# Fitting a nanobody to a HicB family protein

The target is a protein, or possibly one domain of it, from a HicB family toxin-antitoxin system of Actinomycetes. The site spans helices and neighboring strands, mixing hydrophobic side chains with acidic ones.

Target sequence: MTTTYDVTVTREGKWWMVDIPALDGLTQARRLAEAGQMAREWIAVTTETPIDDIAVNVTVERVGDIDVSAQLDEIHRQRERAAELEREALAHAAALAKALAAQDVPVRDIGAALGVSFQRAHQLVRTAAA

Starting nanobody: QVQLAESGGGLVQAGGSLRLSCAASGRSISEYAMGWFRQAPGKERDFVAGIPRFSDRTYYADSVKGRFTITRDNYKNTLYLQMDSLKPEDTAVYYCKGVRFDYDSGSYENVWGQGTLVTVSS

Computed backbone of the complex, before any changes:
Amino acid sequence: MTTTYDVTVTREGKWWMVDIPALDGLTQARRLAEAGQMAREWIAVTTETPIDDIAVNVTVERVGDIDVSAQLDEIHRQRERAAELEREALAHAAALAKALAAQDVPVRDIGAALGVSFQRAHQLVRTAAA
Amino acid sequence: QVQLAESGGGLVQAGGSLRLSCAASGRSISEYAMGWFRQAPGKERDFVAGIPRFSDRTYYADSVKGRFTITRDNYKNTLYLQMDSLKPEDTAVYYCKGVRFDYDSGSYENVWGQGTLVTVSS
Repeated sequence: MTTTYDVTVTREGKWWMVDIPALDGLTQARRLAEAGQMAREWIAVTTETPIDDIAVNVTVERVGDIDVSAQLDEIHRQRERAAELEREALAHAAALAKALAAQDVPVRDIGAALGVSFQRAHQLVRTAAA
Repeated sequence: QVQLAESGGGLVQAGGSLRLSCAASGRSISEYAMGWFRQAPGKERDFVAGIPRFSDRTYYADSVKGRFTITRDNYKNTLYLQMDSLKPEDTAVYYCKGVRFDYDSGSYENVWGQGTLVTVSS
């Protein structure tokens, strides 16, 4: 059975401090990428849990006055919105390409009208579903 | 891989003191997260004390906090457990443990010593 521990990381001096709240544990890492391994090392030394049954979820909390976790959440939300907008634009472009094709506009001219290559216009006219 | 050997166990009266040693060979204990565990007759092996690889912050089971002290001597390549104010419930086989993530091979070392018996008489 795998036990997953939440692990939080903060920067102090030239060390990444690795906090394991469920165990009141604290260790350190020189590189951020190593924090998970350091946490699993510490958990294994303080429990009878086999290393293969230890999983960790590492979150960077703060560096100085910077709330890293909050800023990463906002970046993630912004990326999700951008992906949604890209999907909407593609759907709209495909609907327009198909409408033009229904008016017997040649695919080469559909590409010119939409500002895309011939190959791209051909793909948009053939996009399934609507 | 490290080899661990415990010593210093024995019979002691309640209220007494004992110092356990865990001598390491093959690799430096400075490369390991180190700990002590104990197993009383008929019971599971329980955590006693630990010290992380890169930190001098020590951690103790509630049952021994304030009475036991873990220390690491990198020069002698030895982990110690100073046990003061001993009680009969401290009677157990005490084990030293070392854990290290080897970044070069991508694997963990997880090593136990053979154990040393501590008996605390009433």

Residues are numbered sequentially along each chain, not by an antibody scheme. The target presents Gln37, Met38, Glu41, Trp42 and Thr46 on a helix, and Trp15, Leu26 and Gln28 on strands.

Nothing here is measured; every structure and outcome is predicted. Each design is made from, and compared with, the best so far, called the parent.

## 1. Phe54Tyr/Tyr103Phe

The first design evaluates Phe54Tyr/Tyr103Phe, and the result is predicted to bind more tightly than the starting nanobody. In CDR2, Tyr54 keeps the old ring's packing on target Trp15 and Met38. In CDR3, Tyr103 rests against target Glu34, whereas Phe103 also reaches Gln37 and Met38. Losing the hydroxyl may let the ring settle along the helix, though neither substitution is tested alone. Both carry forward.

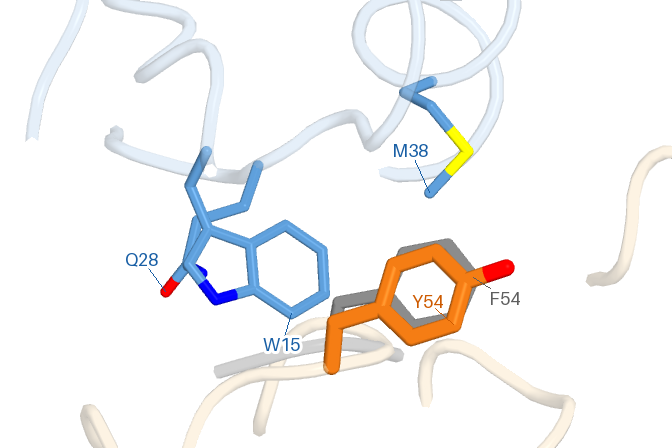
Phe54Tyr, with the old side chain in gray, the new one in orange, and target Trp15, Gln28 and Met38 in blue. In every panel, a dashed line is a polar contact in that particular model; a bond that most other predictions lack is treated as absent in the text.

## 2. Arg53Val/Phe103Pro

Compared with the parent, Arg53Val/Phe103Pro produces far looser predicted binding. No reliable pose emerges. Valine cannot replace the salt bridge from CDR2's Arg53 to target Glu41, and proline lacks the aromatic ring that lies along the helix. Either loss could be responsible.

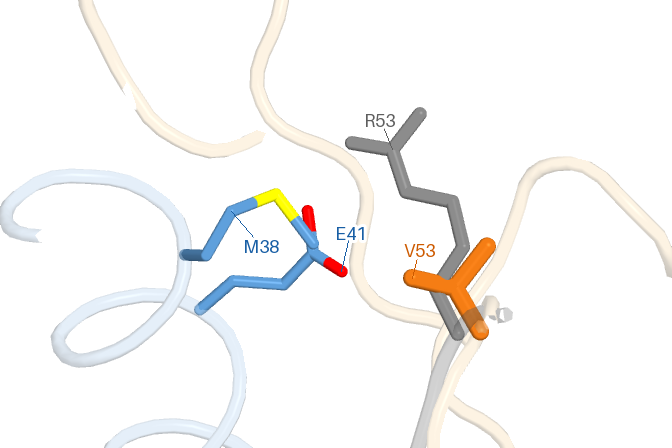
Arg53Val, overlaid on the parent's pose, with target Met38 and Glu41.

## 3. Gly50Leu/Phe101Met

With Gly50Leu/Phe101Met, the nanobody is expected to hold the target much less firmly. Its placement becomes uncertain. In the parent, CDR2's Gly50 grazes target Trp42, while CDR3's Phe101 lies against target Gln37 and hydrogen-bonds through its backbone to Glu41. Leucine may crowd the tryptophan, or flexible methionine may replace the ring poorly.

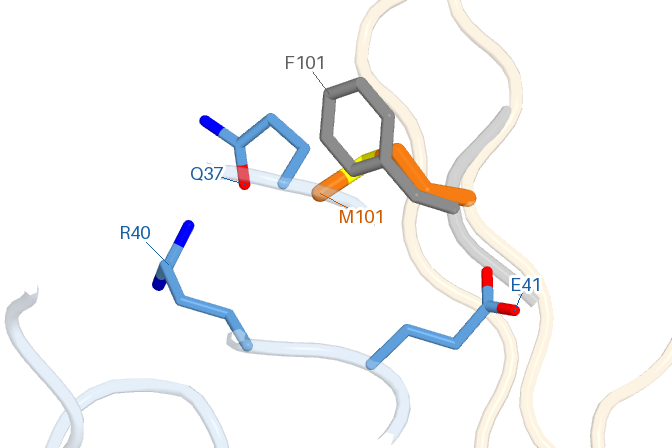
Phe101Met, overlaid on the parent's pose, with target Gln37, Arg40 and Glu41.

## 4. Gly35Phe/Tyr59Met

Predicted engagement of the target by the Gly35Phe/Tyr59Met variant wanes sharply, leaving no dependable pose. CDR1's Gly35 only brushes target Val45, and there may be no room for a ring. In CDR2, methionine gives up Tyr59's aromatic packing on target Gly25 and Trp42, along with its hydrogen bond to the Leu26 backbone.

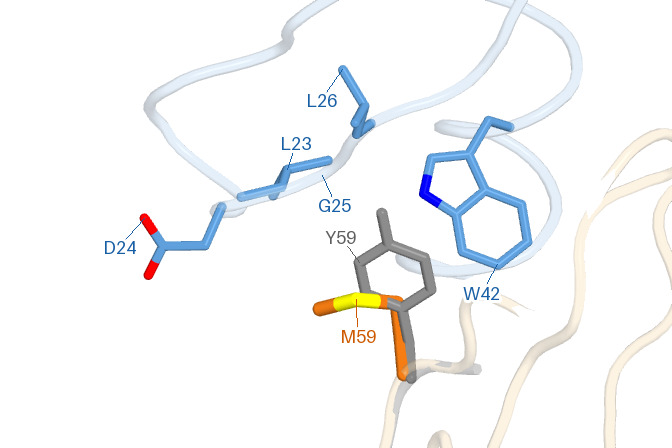
Tyr59Met, overlaid on the parent's pose, with target Gly25, Leu26 and Trp42.

## 5. Gly35Arg/Ser55Asn

Carrying Gly35Arg/Ser55Asn, the modelled complex appears far less stable than the parent's. Its geometry is unresolved. Arginine plausibly forces bulk and charge against hydrophobic target Val45. CDR2's Ser55 has only marginal contact with target Gln28, and this pairing cannot reveal what asparagine does there.

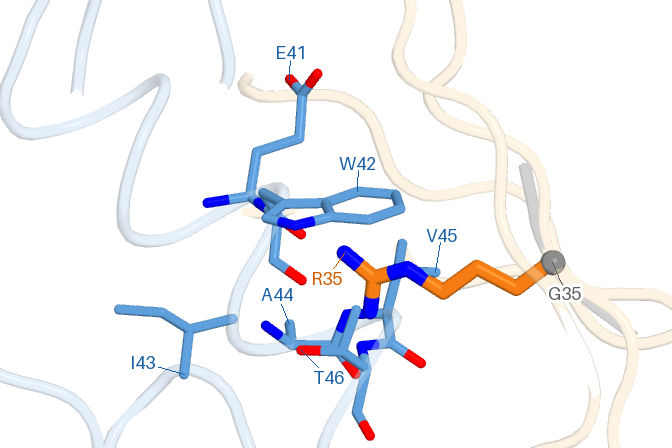
Gly35Arg, overlaid on the parent's pose, with target Glu41 through Thr46.

## 6. Pro52Tyr

Given Pro52Tyr, binding is expected to be greatly diminished. The parent's Pro52, in CDR2, nestles against target Thr27 and Trp42, but the variant cannot be placed with confidence. Tyrosine may be too large for that space, or the loop may need proline's rigidity.

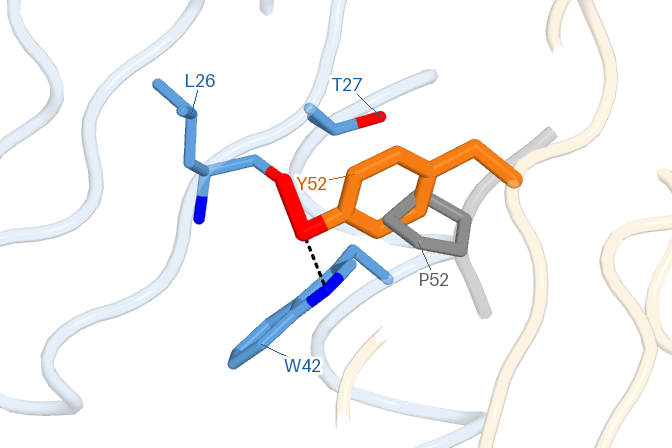
Pro52Tyr with target Leu26, Thr27 and Trp42.

## 7. Ile51Val/Tyr59Ile

This design evaluates Ile51Val/Tyr59Ile, and the result is a tighter predicted binder than the parent. Binder position 51, in CDR2, skims target Trp42 with either side chain. Ile59 drops tyrosine's contacts with target Gly25 and Leu26, keeps Trp42 and adds Thr46. A branched hydrophobe may suit this helical patch, though the credit cannot be divided. Binder Lys97 also gains a hydrogen bond to the target's Thr47 backbone. Both substitutions carry forward.

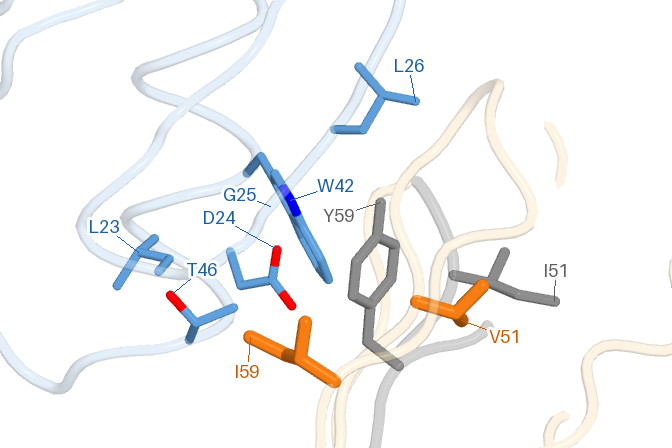
Ile51Val/Tyr59Ile with target Gly25, Leu26, Trp42 and Thr46.

## 8. Tyr54Ser

Set against the new parent, Tyr54Ser produces much looser computed binding, with no trustworthy pose. The binder's Tyr54 spans target Trp15, Gln28 and Met38. Serine retains a hydroxyl but has little surface to offer, which suggests that the ring is what matters.

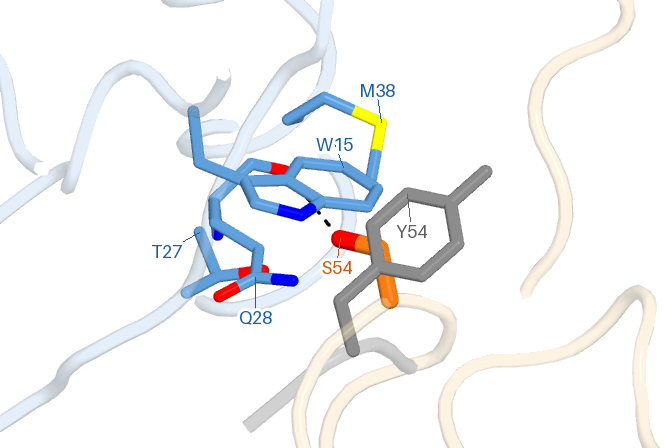
Tyr54Ser with target Trp15, Gln28 and Met38.

## 9. Ile59Thr/Phe103Tyr

With Ile59Thr/Phe103Tyr, the nanobody is predicted to hold the target far less firmly. The smaller, more polar Thr59 keeps target Trp42 but loses Thr46. Tyr103 gains a hydrogen bond to target Glu34 while leaving Gln37 and Met38, and binder Tyr108 loses a hydrogen bond to Gln37. The new polar contact apparently cannot repay these losses.

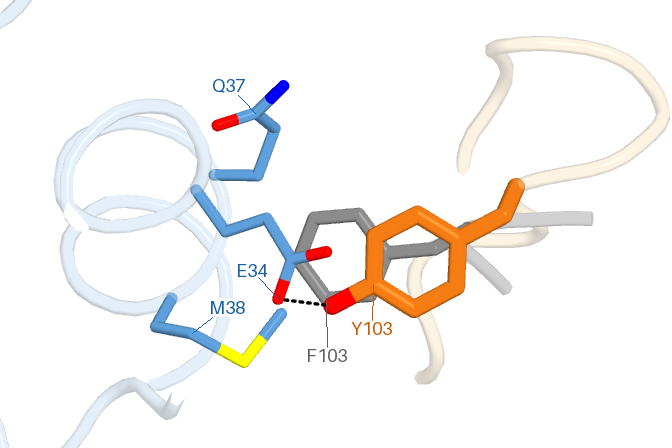
Phe103Tyr with target Glu34, Gln37 and Met38.

## 10. Gly50Arg

Modelled engagement by the Gly50Arg variant falls steeply, and no convincing arrangement is found. The binder's Gly50 makes only glancing contact with target Trp42, yet its lack of a side chain may be what lets the surfaces meet. Crowding would also fit the leucine in design 3.

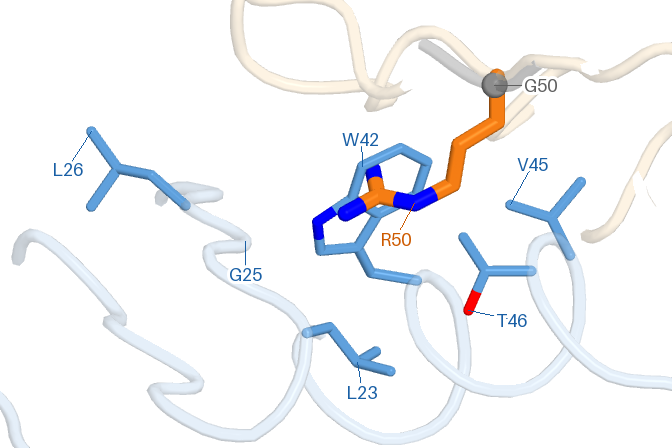
Gly50Arg, overlaid on the parent's pose, with target Trp42, Val45 and Thr46.

## 11. Tyr54Gly

Carrying Tyr54Gly, the predicted complex appears much less stable than the parent's. Gly54 makes a backbone hydrogen bond to target Gln28, but the packing against Trp15, Gln28 and Met38 disappears. As with serine, the likely cost is leaving a largely hydrophobic patch uncovered.

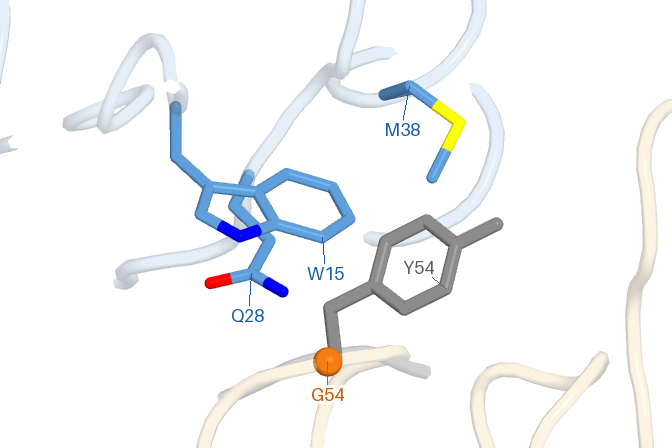
Tyr54Gly with target Trp15, Gln28 and Met38.

## 12. Val51Ile/Arg57Ile

Given Val51Ile/Arg57Ile, the expectation is diminished binding. Binder position 51 still grazes target Trp42, and CDR2's Ile57 leans on target Leu26 as arginine does. A positive charge is removed near an acidic surface, but the contacts themselves do not explain the decline.

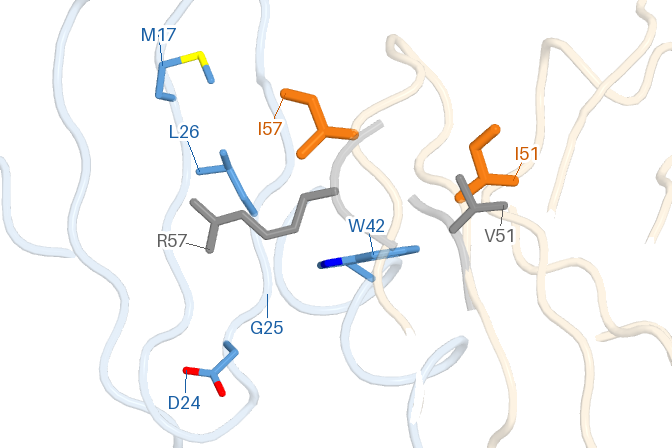
Val51Ile/Arg57Ile with target Asp24, Leu26 and Trp42.

## 13. Arg53Ser/Tyr108His

Here Arg53Ser/Tyr108His is evaluated, and it yields a far looser predicted binder, without a settled pose. Serine removes the charge that pairs with target Glu41. CDR3's Tyr108 hydrogen-bonds to target Gln37 and Arg40 and lies against the target's Arg40, Glu41 and Ile51, a network that the shorter histidine may not span.

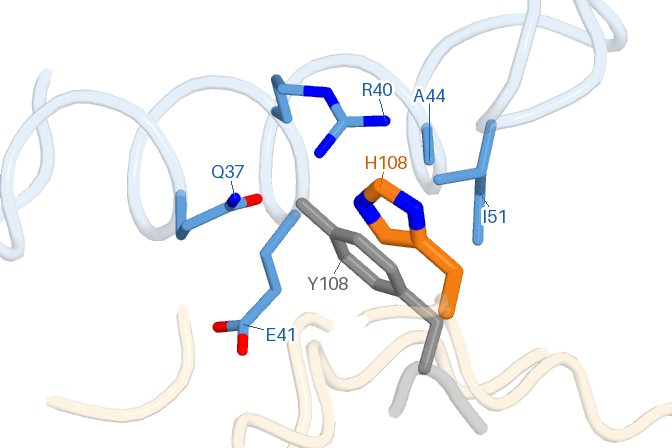
Tyr108His, overlaid on the parent's pose, with target Gln37, Arg40, Glu41 and Ile51.

## 14. Glu31Tyr/Arg53His

Relative to the parent, Glu31Tyr/Arg53His produces far weaker modelled binding and an uncertain placement. CDR1's Glu31 has no consistent target contact, so suspicion falls on position 53, where a shorter, mostly neutral histidine is a poor partner for target Glu41. An effect of Tyr31 cannot be excluded.

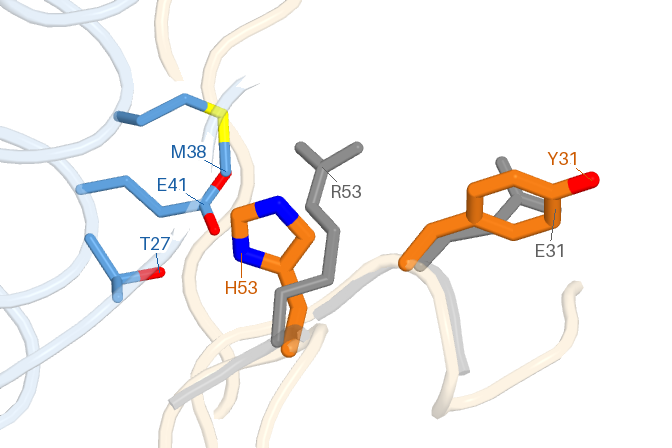
Glu31Tyr/Arg53His, overlaid on the parent's pose, with target Thr27, Met38 and Glu41.

## 15. Pro52Tyr/Asn110Met

With Pro52Tyr/Asn110Met, the nanobody's predicted hold is much less firm, and no clear pose results. Pro52Tyr alone is costly in design 6 and probably suffices here. CDR3's Asn110 contacts target Ile51; methionine might suit that hydrophobic neighbor, but it brings no rescue.

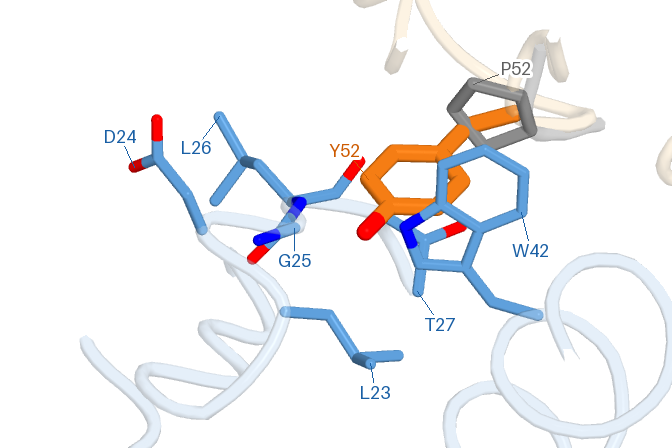
Pro52Tyr, overlaid on the parent's pose, with target Leu26, Thr27 and Trp42.

## 16. Arg57Leu/Phe103Tyr

Computed engagement by the Arg57Leu/Phe103Tyr variant wanes. Leu57 keeps target Leu26 and adds Thr27 and Gln28. Tyr103 trades target Met38 for target Ala33 and hydrogen-bonds through its backbone to Gln37. Binder Tyr54 shifts from target Gln28 toward Ala29, Arg30 and Glu34, while binder Pro52 loses target Thr27 and Trp42. The new contacts seem to come at the expense of more useful packing.

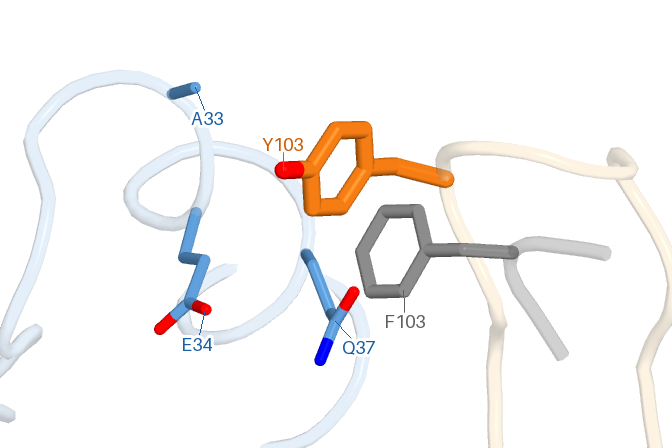
Phe103Tyr, with the parent overlaid on the new pose, beside target Ala33, Glu34 and Gln37.

## 17. Ser55Asn

Carrying Ser55Asn, the modelled complex appears more stable than the parent's. Ser55 only skirts target Leu26, Thr27 and Gln28, whereas Asn55 hydrogen-bonds to the Leu26 backbone and to Gln28. The longer amide apparently reaches partners that serine cannot, which also points to Gly35Arg as the likely problem in design 5. The substitution is kept.

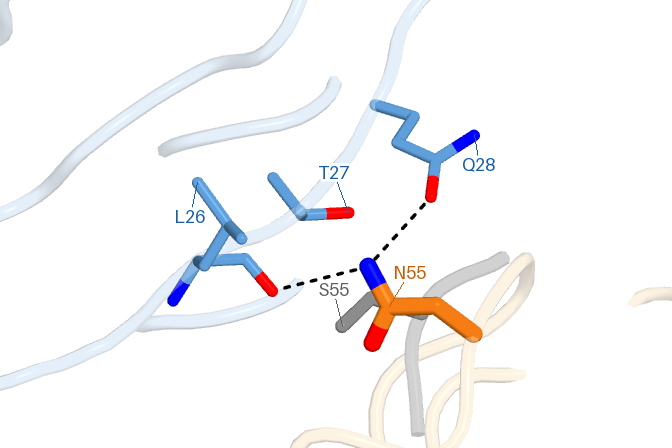
Ser55Asn with target Leu26, Thr27 and Gln28.

## What this target wants from a binder

The best design is number 17, which carries Ile51Val/Phe54Tyr/Ser55Asn/Tyr59Ile/Tyr103Phe. It is predicted to bind far better than the starting nanobody, through a confidently modelled interface.

Final sequence: QVQLAESGGGLVQAGGSLRLSCAASGRSISEYAMGWFRQAPGKERDFVAGVPRYNDRTIYADSVKGRFTITRDNYKNTLYLQMDSLKPEDTAVYYCKGVRFDFDSGSYENVWGQGTLVTVSS

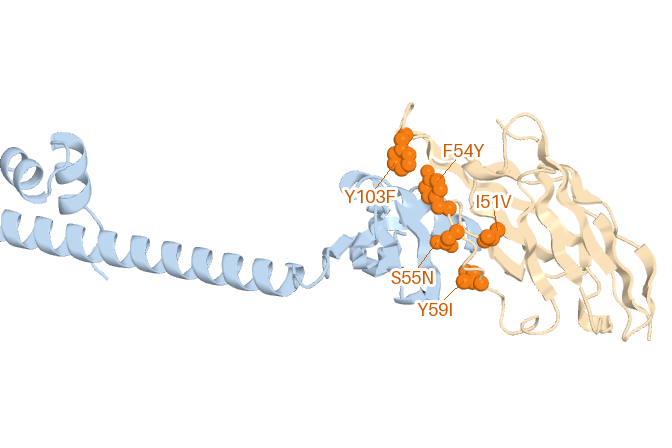
The final complex, with the target in pale blue, the binder in pale orange, and side chains that differ from the start as orange spheres.

The predictions favor hydrophobic packing along the helix: an aromatic ring at binder position 54 over target Trp15 and Met38, phenylalanine at 103 beside Met38, and proline at 52 and isoleucine at 59 against Trp42. The binder's Phe37, Phe47 and Val99, never varied, extend this surface over target Val45.

Polar contacts complete the favored interface. Binder Asn55 hydrogen-bonds to the target's strand and Tyr108 to its helix, while binder Arg45, Arg53 and Arg57 pair with target Glu48, Glu41 and Asp24, respectively. Arg45 is untested, and the preferences at 53, 57, 59, 103 and 108 rest on paired substitutions, so they are less certain.

The predictions disfavor small residues at binder position 54, tyrosine at 52, and designs that remove Arg53 or put bulk at Gly35 or Gly50. A glycine that hardly meets the target may have no room to spare.